This is the target, an acyl carrier protein phosphodiesterase from Bacteroidota: MQPYLRVWLFFVAIAIYKTYLCFFTEKRTRMNFLAHAYLSFGDPDVLMGNMIADLVKGKQIELYPEAVQRGIHIHRQIDAFTDNHPVTHETAEVFRTSAGKYAGAFLDVAYDHFLALDELNIPKGGWHAFSERSYNQIEQYGDIFPEKFLSMFMYMRSEDWFYNYRYGWMIERSFERLKNRASYLDDDAPVFEEFEQHYKTIESGYNVFFPELKAHIREISQTR
This is the starting binder, a nanobody: QVQLVESGGGLVQAGGSLRLSCAASGSILSNSIAGWYRQAPGKQRELVAAIRRAGLTSYADSVKGRFTISRDNAKNTVYLQMNSLKPGDTAVYYCNLLSLSRGGGGNYWGQGTQVTVSS

Computed backbone of the complex, before any changes:
């Protein structure tokens, strides 16, 4: 290998690594917190694990209590089931033109919108009580928050994400945050317009998908 | 009733420094996560800095290396040291405490203090 080609490949590898690190971090951090909180089924340790799972890499999971580790595992099962579900693949096409490979991430946010409006899945005491209870449970683990979760939780609590996902303005804001974190997506990509244009199609996908997800995760949570 | 009172805002030239203080009524800070937010006219409120009870901090990218959040639990006060100020730092700054109290958690906000950075 010629010396100048080897140096060039080294700089390309650094640039690719830097791009992958940035992209990996942005792509791995999902904005579908309500579904993960709901599917913790009232267990505070599972809830905490569900909230931080995208920020816990490799063997770092071993630093957490076993019950929190189970929540991290459940989070990953939710994501795997969602990503591999035929309805998710079909419904994500709504966002394919505007978001390309990020289509699934925007669909995840859209699913939280429909969960917040889902009259068949109203939590005990209603969505206001669920939201406040969830934030209070998460706060109990404040001393072990990863750095990026600290800032994320401050936004989550101050903007009341769990309740406000029912409103279009919160979904629009969440989409803007996703666009800002996506390295290969234009700032003016019309993802919210596509959400609005295809609202009923996405709702239909949610109505087929979510009951299956809930049943699957409930079974996993009750195993043993 | 928990009340938060911000102070230390004002007018400063670019490159200058200010120190914001947020004094909480009652002995609530030691049991709280604290944050500083800012809101410029026509913009959404953004988190500038946050600090856990155990002292781990988080900063917005736009202020890393220039701003420092700290807490003094004995004085029940949260601080934001702002150095190398830029005109883009002009905003109303708000203190926020998320308290894990026995009678139920609380989400407390101050009234805000104006910071104006002239070029």
């Amino acid at each position: 290998m010629q010396p100048y080609l080897r140096v060039w490949l080294f700089f390309v590898a650094i640039a690719i690594y830097k791009t992958y690190l940035c992209f990996f971090t942005e792509k791995r951090t999902r904005m579908n917190f309500l579904a993960h909180a709901y599917l913790s089924f009232g267990d505070p340790d599972v809830l905490m694990g569900n909230m931080i799972a995208d920020l816990v890499k490799g063997k770092q999971i071993e630093l957490y209590p076993e019950a929190v580790q189970r929540g991290i595992h459940i989070h990953r099962q939710i994501d795997a089931f969602t990503d591999n579900h035929p309805v998710t693949h079909e419904t994500a096409e709504v966002f394919r033109t505007s978001a390309g490979k990020y289509a699934g991430a925007f669909l995840d946010v859209a699913y939280d919108h429909f969960l917040a409006l889902d009259e068949l899945n109203i939590p005990k005491g209603g969505w206001h009580a669920f939201s406040e209870r969830s934030y209070n449970q998460i706060e109990q683990y404040g001393d072990i928050f990863p750095e990026k979760f600290l800032s994320m939780f401050m936004y989550m609590r101050s903007e009341d994400w769990f309740y406000n996902y029912r409103y279009g303005w919160m979904i629009e804001r969440s989409f803007e945050r996703l666009k800002n974190r996506a390295s290969y997506l234009d700032d003016d990509a019309p993802v919210f317009e596509e959400f609005e244009q295809h609202y009923k199609t996405i709702e239909s996908g949610y109505n087929v998908f979510f009951p299956e997800l809930k049943a699957h995760i409930r079974e996993i949570s009750q195993t043993r | 009733q928990v009340q938060l009172v911000e102070s230390g805002g004002g007018l400063v030239q670019a490159g200058g420094s200010l120190r914001l203080s947020c004094a909480a009524s009652g002995s609530i800070l030691s049991n709280s996560i604290a944050g500083w937010y800012r809101q410029a006219p026509g913009k959404q409120r953004e988190l500038v800095a946050a600090i856990r009870r155990a002292g781990l901090t988080s900063y917005a990218d736009s202020v890393k290396g220039r701003f420092t959040i700290s807490r003094d639990n004995a004085k029940n006060t949260v601080y934001l040291q702002m150095n190398s100020l830029k005109p883009g730092d002009t905003a109303v700054y708000y203190c926020n405490l998320l308290s894990l109290s026995r009678g139920g958690g609380g989400n407390y906000w101050g009234q805000g203090t104006q910071v104006t950075v002239s070029s």

Residues are numbered straight along each chain, so the binder's numbers won't match the usual antibody schemes. The structures and the effects described here all come from computation; nobody has measured any of them at the bench.

The site on the target is mostly helical, running from Asn136 to Gln140 and from Glu147 to Ser158, with a loop at 142 to 146 between the two stretches. It mixes greasy side chains (Phe145, Leu150, Phe153, Met154) with charged ones (Glu139, Asp143, Glu147, Arg157). In the starting model, the binder's CDR2 covers the loop: Arg52 hydrogen-bonds to the backbone of the target's Asp143 and Phe145, and Arg53 forms a salt bridge with Asp143. Ile33 in CDR1 and Leu98 in CDR3 pack on Met154. The framework joins in too, with Tyr37 and Leu47 lying along the 151 to 158 stretch and Trp109 against Ser158. This design is the first baseline, and each mutant below is compared with the baseline of the moment.

Carrying L98Y and G106D, the binder is predicted to bind worse than the baseline. Both positions are in CDR3. Leu98 packs on the target's Phe153, Met154 and Arg157, while Gly106 only just reaches Arg157. The model can't place the mutant reliably, so its new contacts are unknown. One possible reason is bulk, since both replacements are larger than what they replace. The baseline stays.

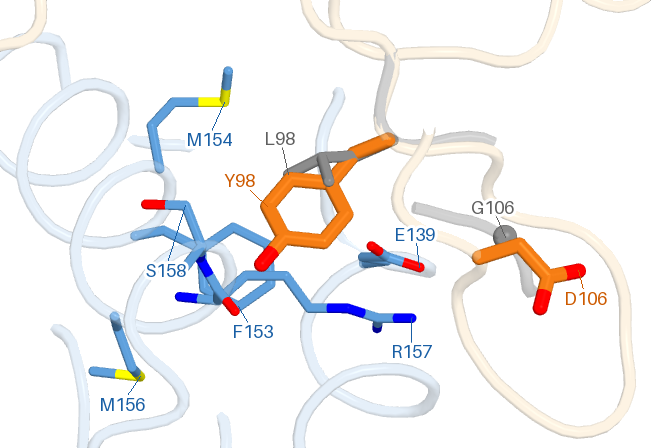
L98Y and G106D laid onto the earlier design's pose, with the old side chains gray, the new ones orange, and the target's Glu139, Phe153, Met154, Met156, Arg157 and Ser158 blue. Only one of the repeated predictions is pictured each time, with dashes for its possible hydrogen bonds; the text follows the consensus of the predictions, so the two can differ.

When A34S and S99T are introduced, the complex with the target is predicted to be weaker. Ala34, in CDR1, touches the target's Met154 only lightly, and Ser99, in CDR3, does the same with Glu139. Both replacements are small, and the mutant's pose is too uncertain to show what changes. The contacts don't explain this one, and the baseline is kept.

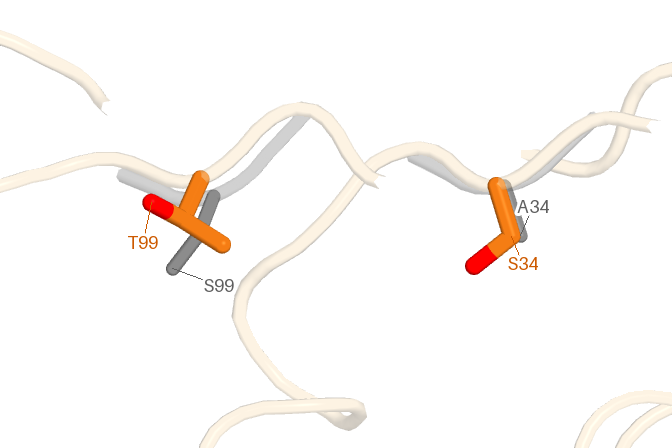
S99T and A34S in close-up, with no target residue close enough to be drawn.

Once A54V and L98N are made, the binder is expected to grip the target more tightly than the baseline does. In CDR2, residue 54 stays at the edge of the target's Asp143 either way. In CDR3, Leu98 gives up Phe153 and Met154, and Asn98 keeps only Arg157. Elsewhere, the binder's Tyr37 now packs on Ser158. A polar side chain may simply suit the charged Arg157 better than leucine does, but the two replacements aren't separated here. This mutant becomes the baseline.

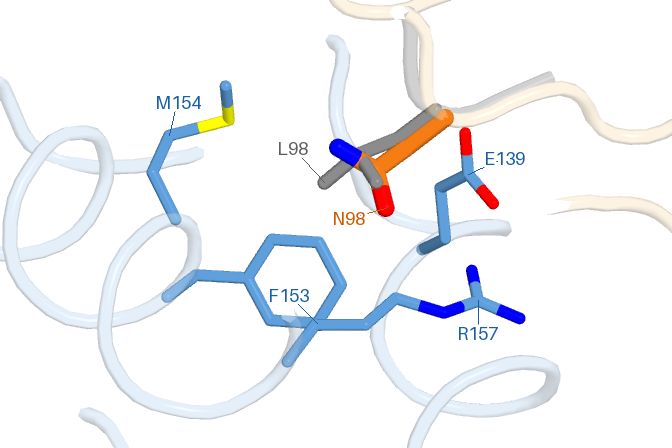
L98N in close-up, with the target's Glu139, Phe153, Met154 and Arg157.

Carrying N98L and S99P, the binder is predicted to bind much worse than the baseline. The first replacement puts leucine back where Asn98 now packs on the target's Arg157. The second puts proline at a position that lightly touches Glu139. Proline restricts the backbone, which may disturb the CDR3 loop, but the new loop isn't modelled with confidence and the pair can't be split. The baseline doesn't move.

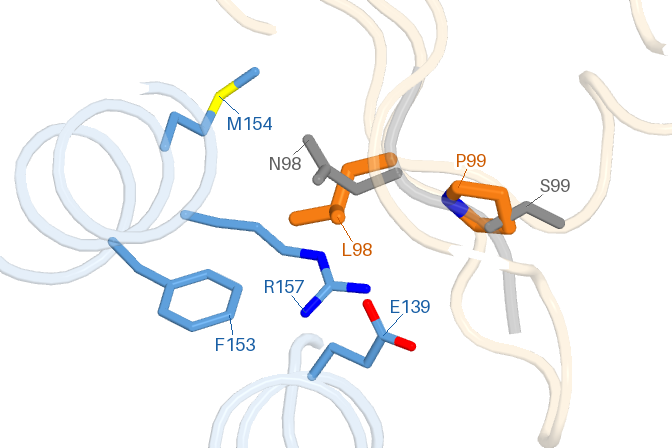
N98L and S99P in close-up, with the target's Glu139, Phe153, Met154 and Arg157.

When N31G and I33N are introduced, the complex with the target is predicted to be far weaker. Both are in CDR1. Asn31 is marginal, just reaching the target's Glu139, but Ile33 is buried among Glu139, Phe145, Phe153 and Met154. Asparagine is a poor match for those nonpolar neighbors, which is a likely part of the loss, though no trustworthy pose confirms it and N31G may contribute. The baseline holds.

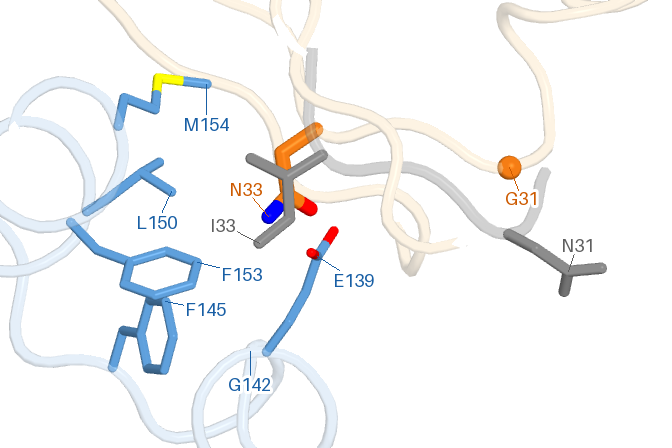
I33N and N31G in close-up, with the target's Glu139, Gly142, Phe145, Leu150, Phe153 and Met154.

Once N96D and L100V are made, the binder is expected to grip the target more loosely than the baseline does. Residue 96 brushes the target's Met154 before and after. In the same loop, Leu100 packs on Glu139 and Gln140, whereas Val100 keeps only Glu139, plausibly because valine is shorter. The binder's Tyr37 also loses its packing on Ser158, and Arg53 loses a hydrogen bond to the backbone of Glu139. Which replacement is to blame stays open, and the baseline is unchanged.

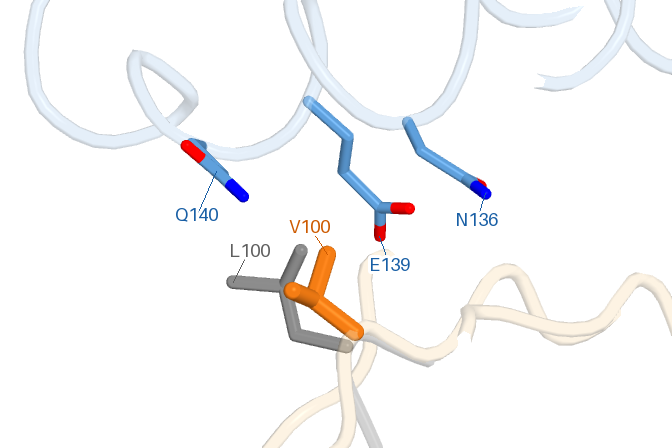
L100V in close-up, with the target's Asn136, Glu139 and Gln140.

Carrying S58R and S99A, the binder is predicted to bind much worse than the baseline. Ser58, in CDR2, packs on the target's Leu150, and Ser99 lightly touches Glu139. Arginine is far larger than serine and charged, so it is probably an awkward partner for Leu150. Still, the mutant's pose is unclear, and S99A comes along with it. The baseline remains.

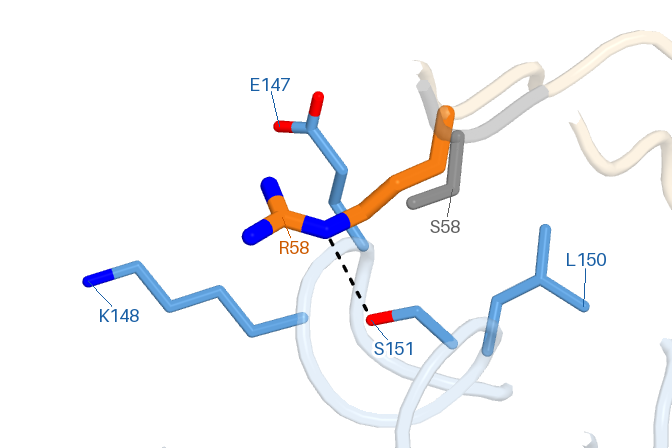
S58R in close-up, with the target's Glu147, Lys148, Leu150 and Ser151.

When R53H is introduced, the complex with the target is predicted to be weaker, and this time a single replacement is responsible. In CDR2, Arg53 forms a salt bridge with the target's Asp143 and hydrogen-bonds to the backbone of Glu139. His53 keeps only a light touch on Asp143. New packing by the binder's Ile33 on Leu150 and by Arg52 on Gly142 doesn't make up for it. Histidine is shorter and less reliably charged than arginine, which fits the loss. The baseline stays put.

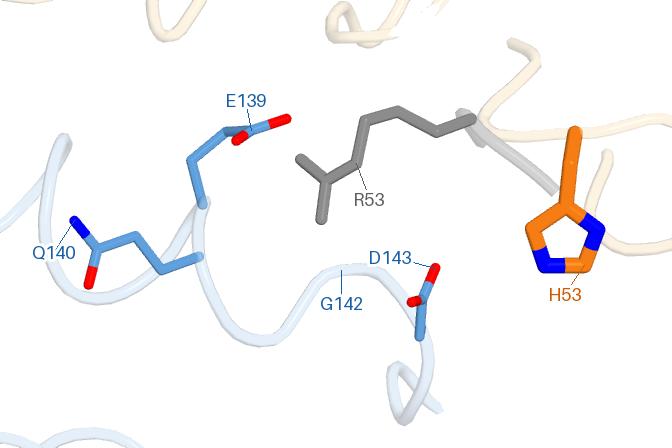
R53H in close-up, with the target's Glu139, Gln140, Gly142 and Asp143.

Once R52N is made, the binder is expected to grip the target more tightly than the baseline does. This is the neighboring CDR2 position, again changed alone. Arg52 hydrogen-bonds to the backbone of the target's Asp143 and Phe145 and packs on Asp143 and Leu150. Asn52 has one hydrogen bond, to the backbone of Gly142. Around it, the binder's Val54 now packs on Asp143 and Leu56 on Leu150, while Arg53 loses its salt bridge with Asp143 and Tyr37 trades Met154 and Ser158 for Tyr155. A smaller polar side chain may let the rest of CDR2 settle closer, but the mixed gains and losses don't prove it. This mutant is the new baseline.

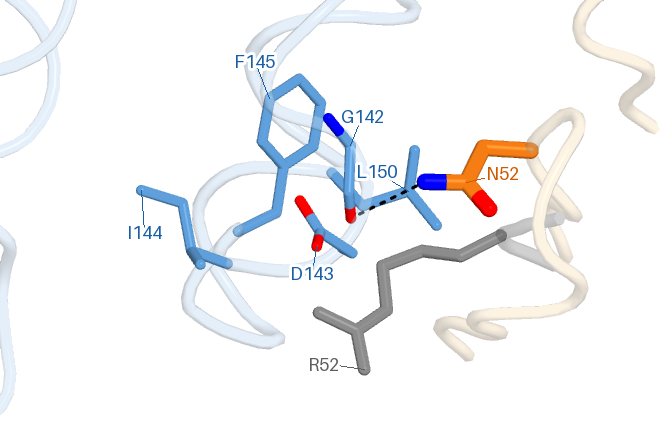
R52N in close-up, with the target's Gly142, Asp143, Ile144, Phe145 and Leu150.

Carrying G35M and L100Y, the binder is predicted to bind much worse than the baseline. Gly35, in CDR1, lies close to the target's Met154 but hardly touches it, and Leu100, in CDR3, packs on Asn136. Both replacements add a lot of volume, and crowding is a reasonable guess. The model gives no dependable placement to check that against, nor a way to divide the blame. The baseline is retained.

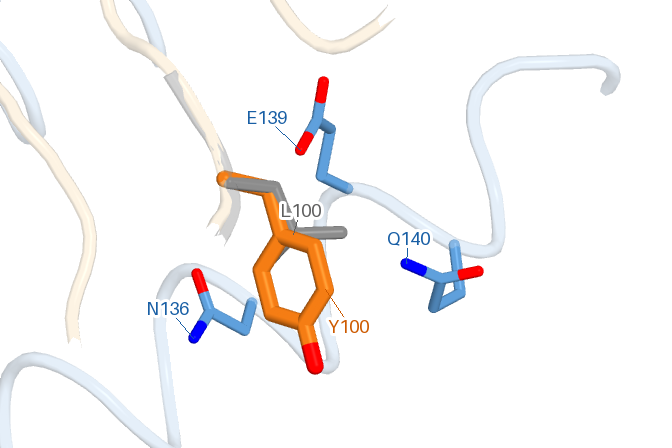
L100Y laid onto the earlier design's pose, with the target's Asn136, Glu139 and Gln140.

When A50P is introduced, the complex with the target is predicted to be no different. Residue 50, in CDR2, packs on the target's Leu150 and Met154 as alanine and does the same as proline. The binder's Tyr37 and Asn96 both gain packing on Met154, with no clear benefit. Both side chains are small and nonpolar, which fits the tie. The replacement isn't carried forward.

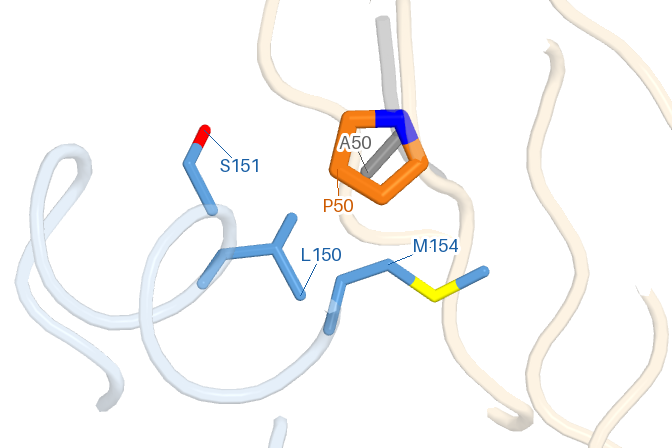
A50P in close-up, with the target's Leu150, Ser151 and Met154.

Once Y59L and N98D are made, the binder is expected to grip the target far more loosely than the baseline does. Tyr59, in CDR2, has no steady contact with the target, while Asn98 packs on Arg157. On charge alone, an aspartate beside Arg157 sounds attractive, yet the prediction gives it no support. The pose is unreliable and the pair is unresolved, so the contacts can't say why. The baseline stands.

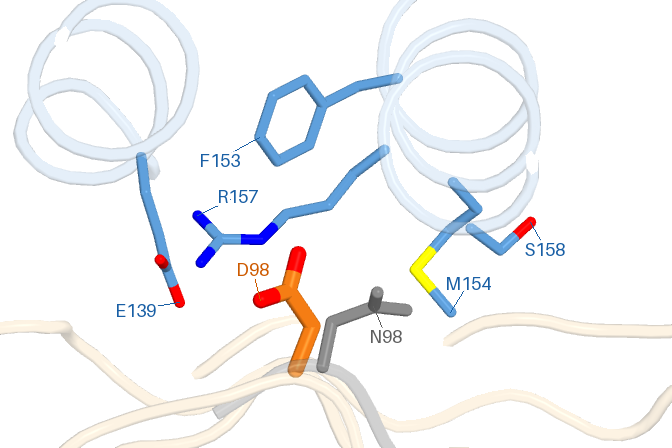
N98D in close-up, with the target's Glu139, Phe153, Met154, Arg157 and Ser158.

Carrying L56Q, the binder is predicted to bind worse than the baseline. Leu56, in CDR2, packs on the target's Phe145 and Leu150. Gln56 swaps that for a hydrogen bond to the backbone of Phe145. The binder's Tyr37 also loses Tyr155, and Asn107 loses both its packing on Ser158 and its hydrogen bond to that residue's backbone. Since this replacement is alone, the likely reading is that a nonpolar side chain suits this greasy patch better than a polar one. The baseline is kept.

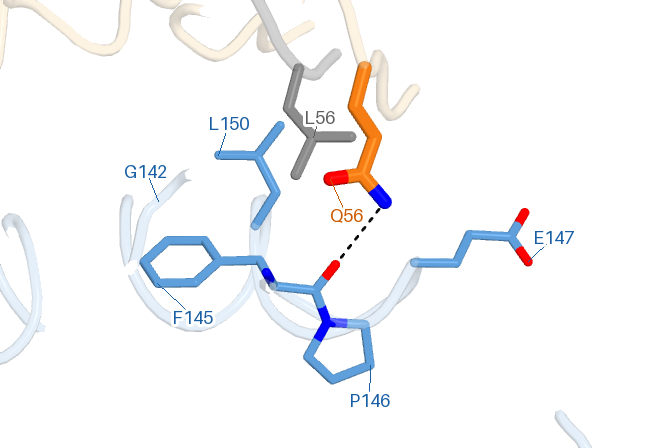
L56Q in close-up, with the target's Gly142, Phe145, Pro146, Glu147 and Leu150.

When N31L and N107S are introduced, the complex with the target is predicted to be far tighter. Residue 31, in CDR1, goes from no steady contact to a light touch on the target's Glu139. In CDR3, Asn107 gives up Ser158, including the hydrogen bond to its backbone, and Ser107 packs on Arg157 instead. The binder's Ile33 moves from Met154 onto Phe145, Tyr37 moves from Tyr155 back to Met154 and Ser158, and Asn98 lets go of Arg157. That reshuffle doesn't account for so large a gain, and neither replacement can claim it. This mutant becomes the baseline.

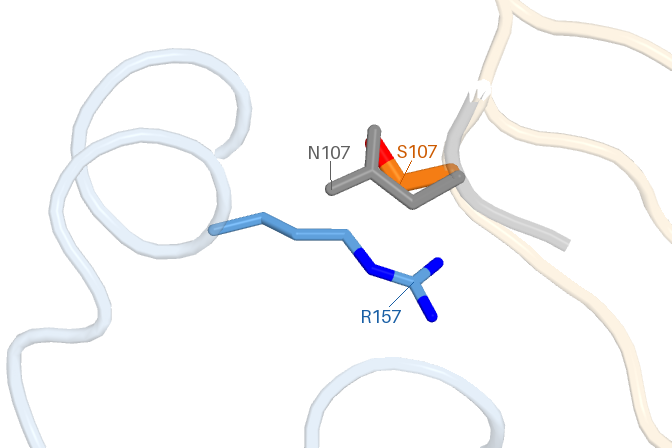
N107S, with the old binder laid onto the new pose, next to the target's Arg157.

Once T57Y and S107I are made, the binder is expected to grip the target far more loosely than the baseline does. Residue 57, in CDR2, grazes the target's Glu147 and Leu150 whether it is threonine or tyrosine. Ile107 packs on Ser158 as well as Arg157, so it touches more than Ser107 does. Elsewhere, though, the binder's Gln44 loses a hydrogen bond to Arg173 and Tyr37 loses Ser158. A greasy side chain beside charged Arg157 may be a poor trade, but T57Y could matter too. The baseline stays.

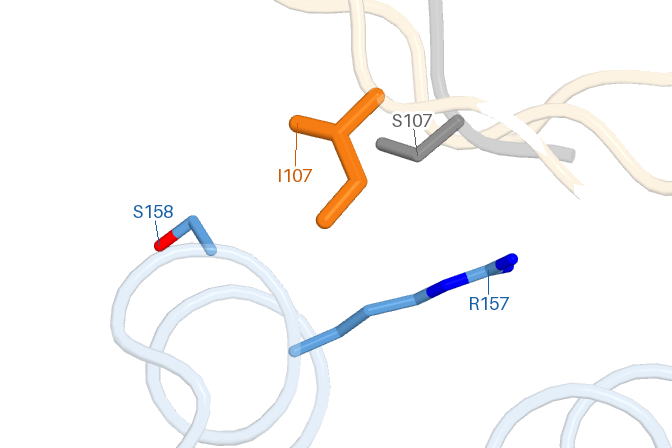
S107I in close-up, with the target's Arg157 and Ser158.

Carrying N98L, the binder is predicted to bind worse than the baseline, and here position 98 is tested alone. Asn98 now packs on the target's Phe153, while Leu98 packs on Met154, Arg157 and Ser158. Locally that looks like a gain, so the direct contacts don't explain the loss. Part of the cost may lie elsewhere: the binder's Gln44 loses its hydrogen bond to Arg173, and Arg53 no longer packs on Asp143. The baseline keeps Asn98.

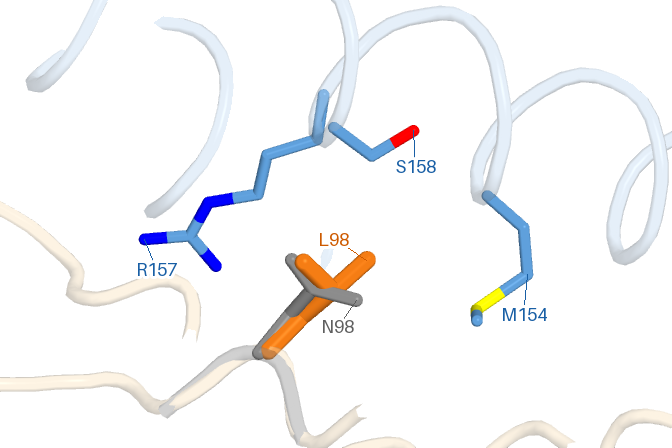
N98L, with the old binder laid onto the new pose, next to the target's Met154, Arg157 and Ser158.

The overall best is therefore the mutant that brought in N31L and N107S, on top of A54V, L98N and R52N. It is predicted to bind far better than the starting design, and its modelled interface is a confident one. Its sequence: QVQLVESGGGLVQAGGSLRLSCAASGSILSLSIAGWYRQAPGKQRELVAAINRVGLTSYADSVKGRFTISRDNAKNTVYLQMNSLKPGDTAVYYCNLNSLSRGGGGSYWGQGTQVTVSS

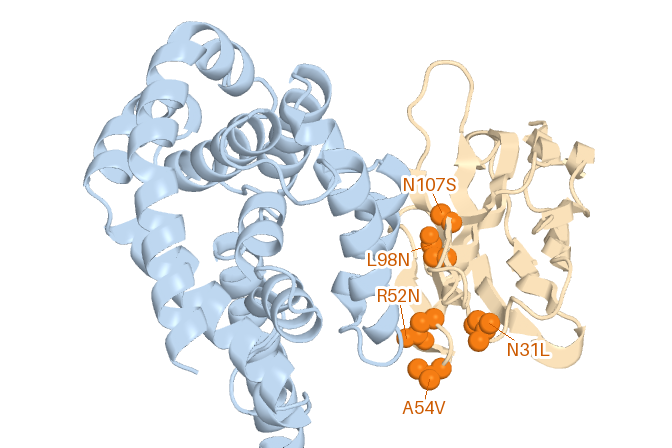
The whole final complex, with the target pale blue, the binder pale orange, and the side chains that differ from the start shown as orange spheres.

So what does this target want from a binder? Around the 142 to 146 loop, the predictions favor a division of labor in CDR2. Arginine at 53 answers the acidic Asp143 and Glu139, and histidine is a weaker substitute. Asparagine at 52 does better than arginine. Leucine at 56 should stay nonpolar to cover Leu150, and position 50 accepts alanine or proline equally. Serine at 58 is best left small, though the evidence against arginine comes from a paired change.

In CDR1, Ile33 fills the greasy pocket around Phe145 and Phe153, and a polar residue there looks unwise, again from a pair. In CDR3, asparagine at 98 is favored over leucine, and neither tyrosine nor aspartate did well in combination. Leucine at 100 seems about the right size, since pairs with shorter valine or bulkier tyrosine both lose. Serine at 107 sits in the best design and isoleucine there is in a losing pair, so small and polar is the safer bet. Every change tried at Ser99 lost alongside a partner, so it is sensible to leave it alone.

Tyr37, Gln44, Leu47 and Trp109 in the framework also touch the target, but they were never varied, so keeping them is caution, not a tested rule. The broader lesson is that more packing isn't automatically better here: Leu98 and Ile107 both touch more of the target than the residues they replace, and both mutants are predicted to be weaker.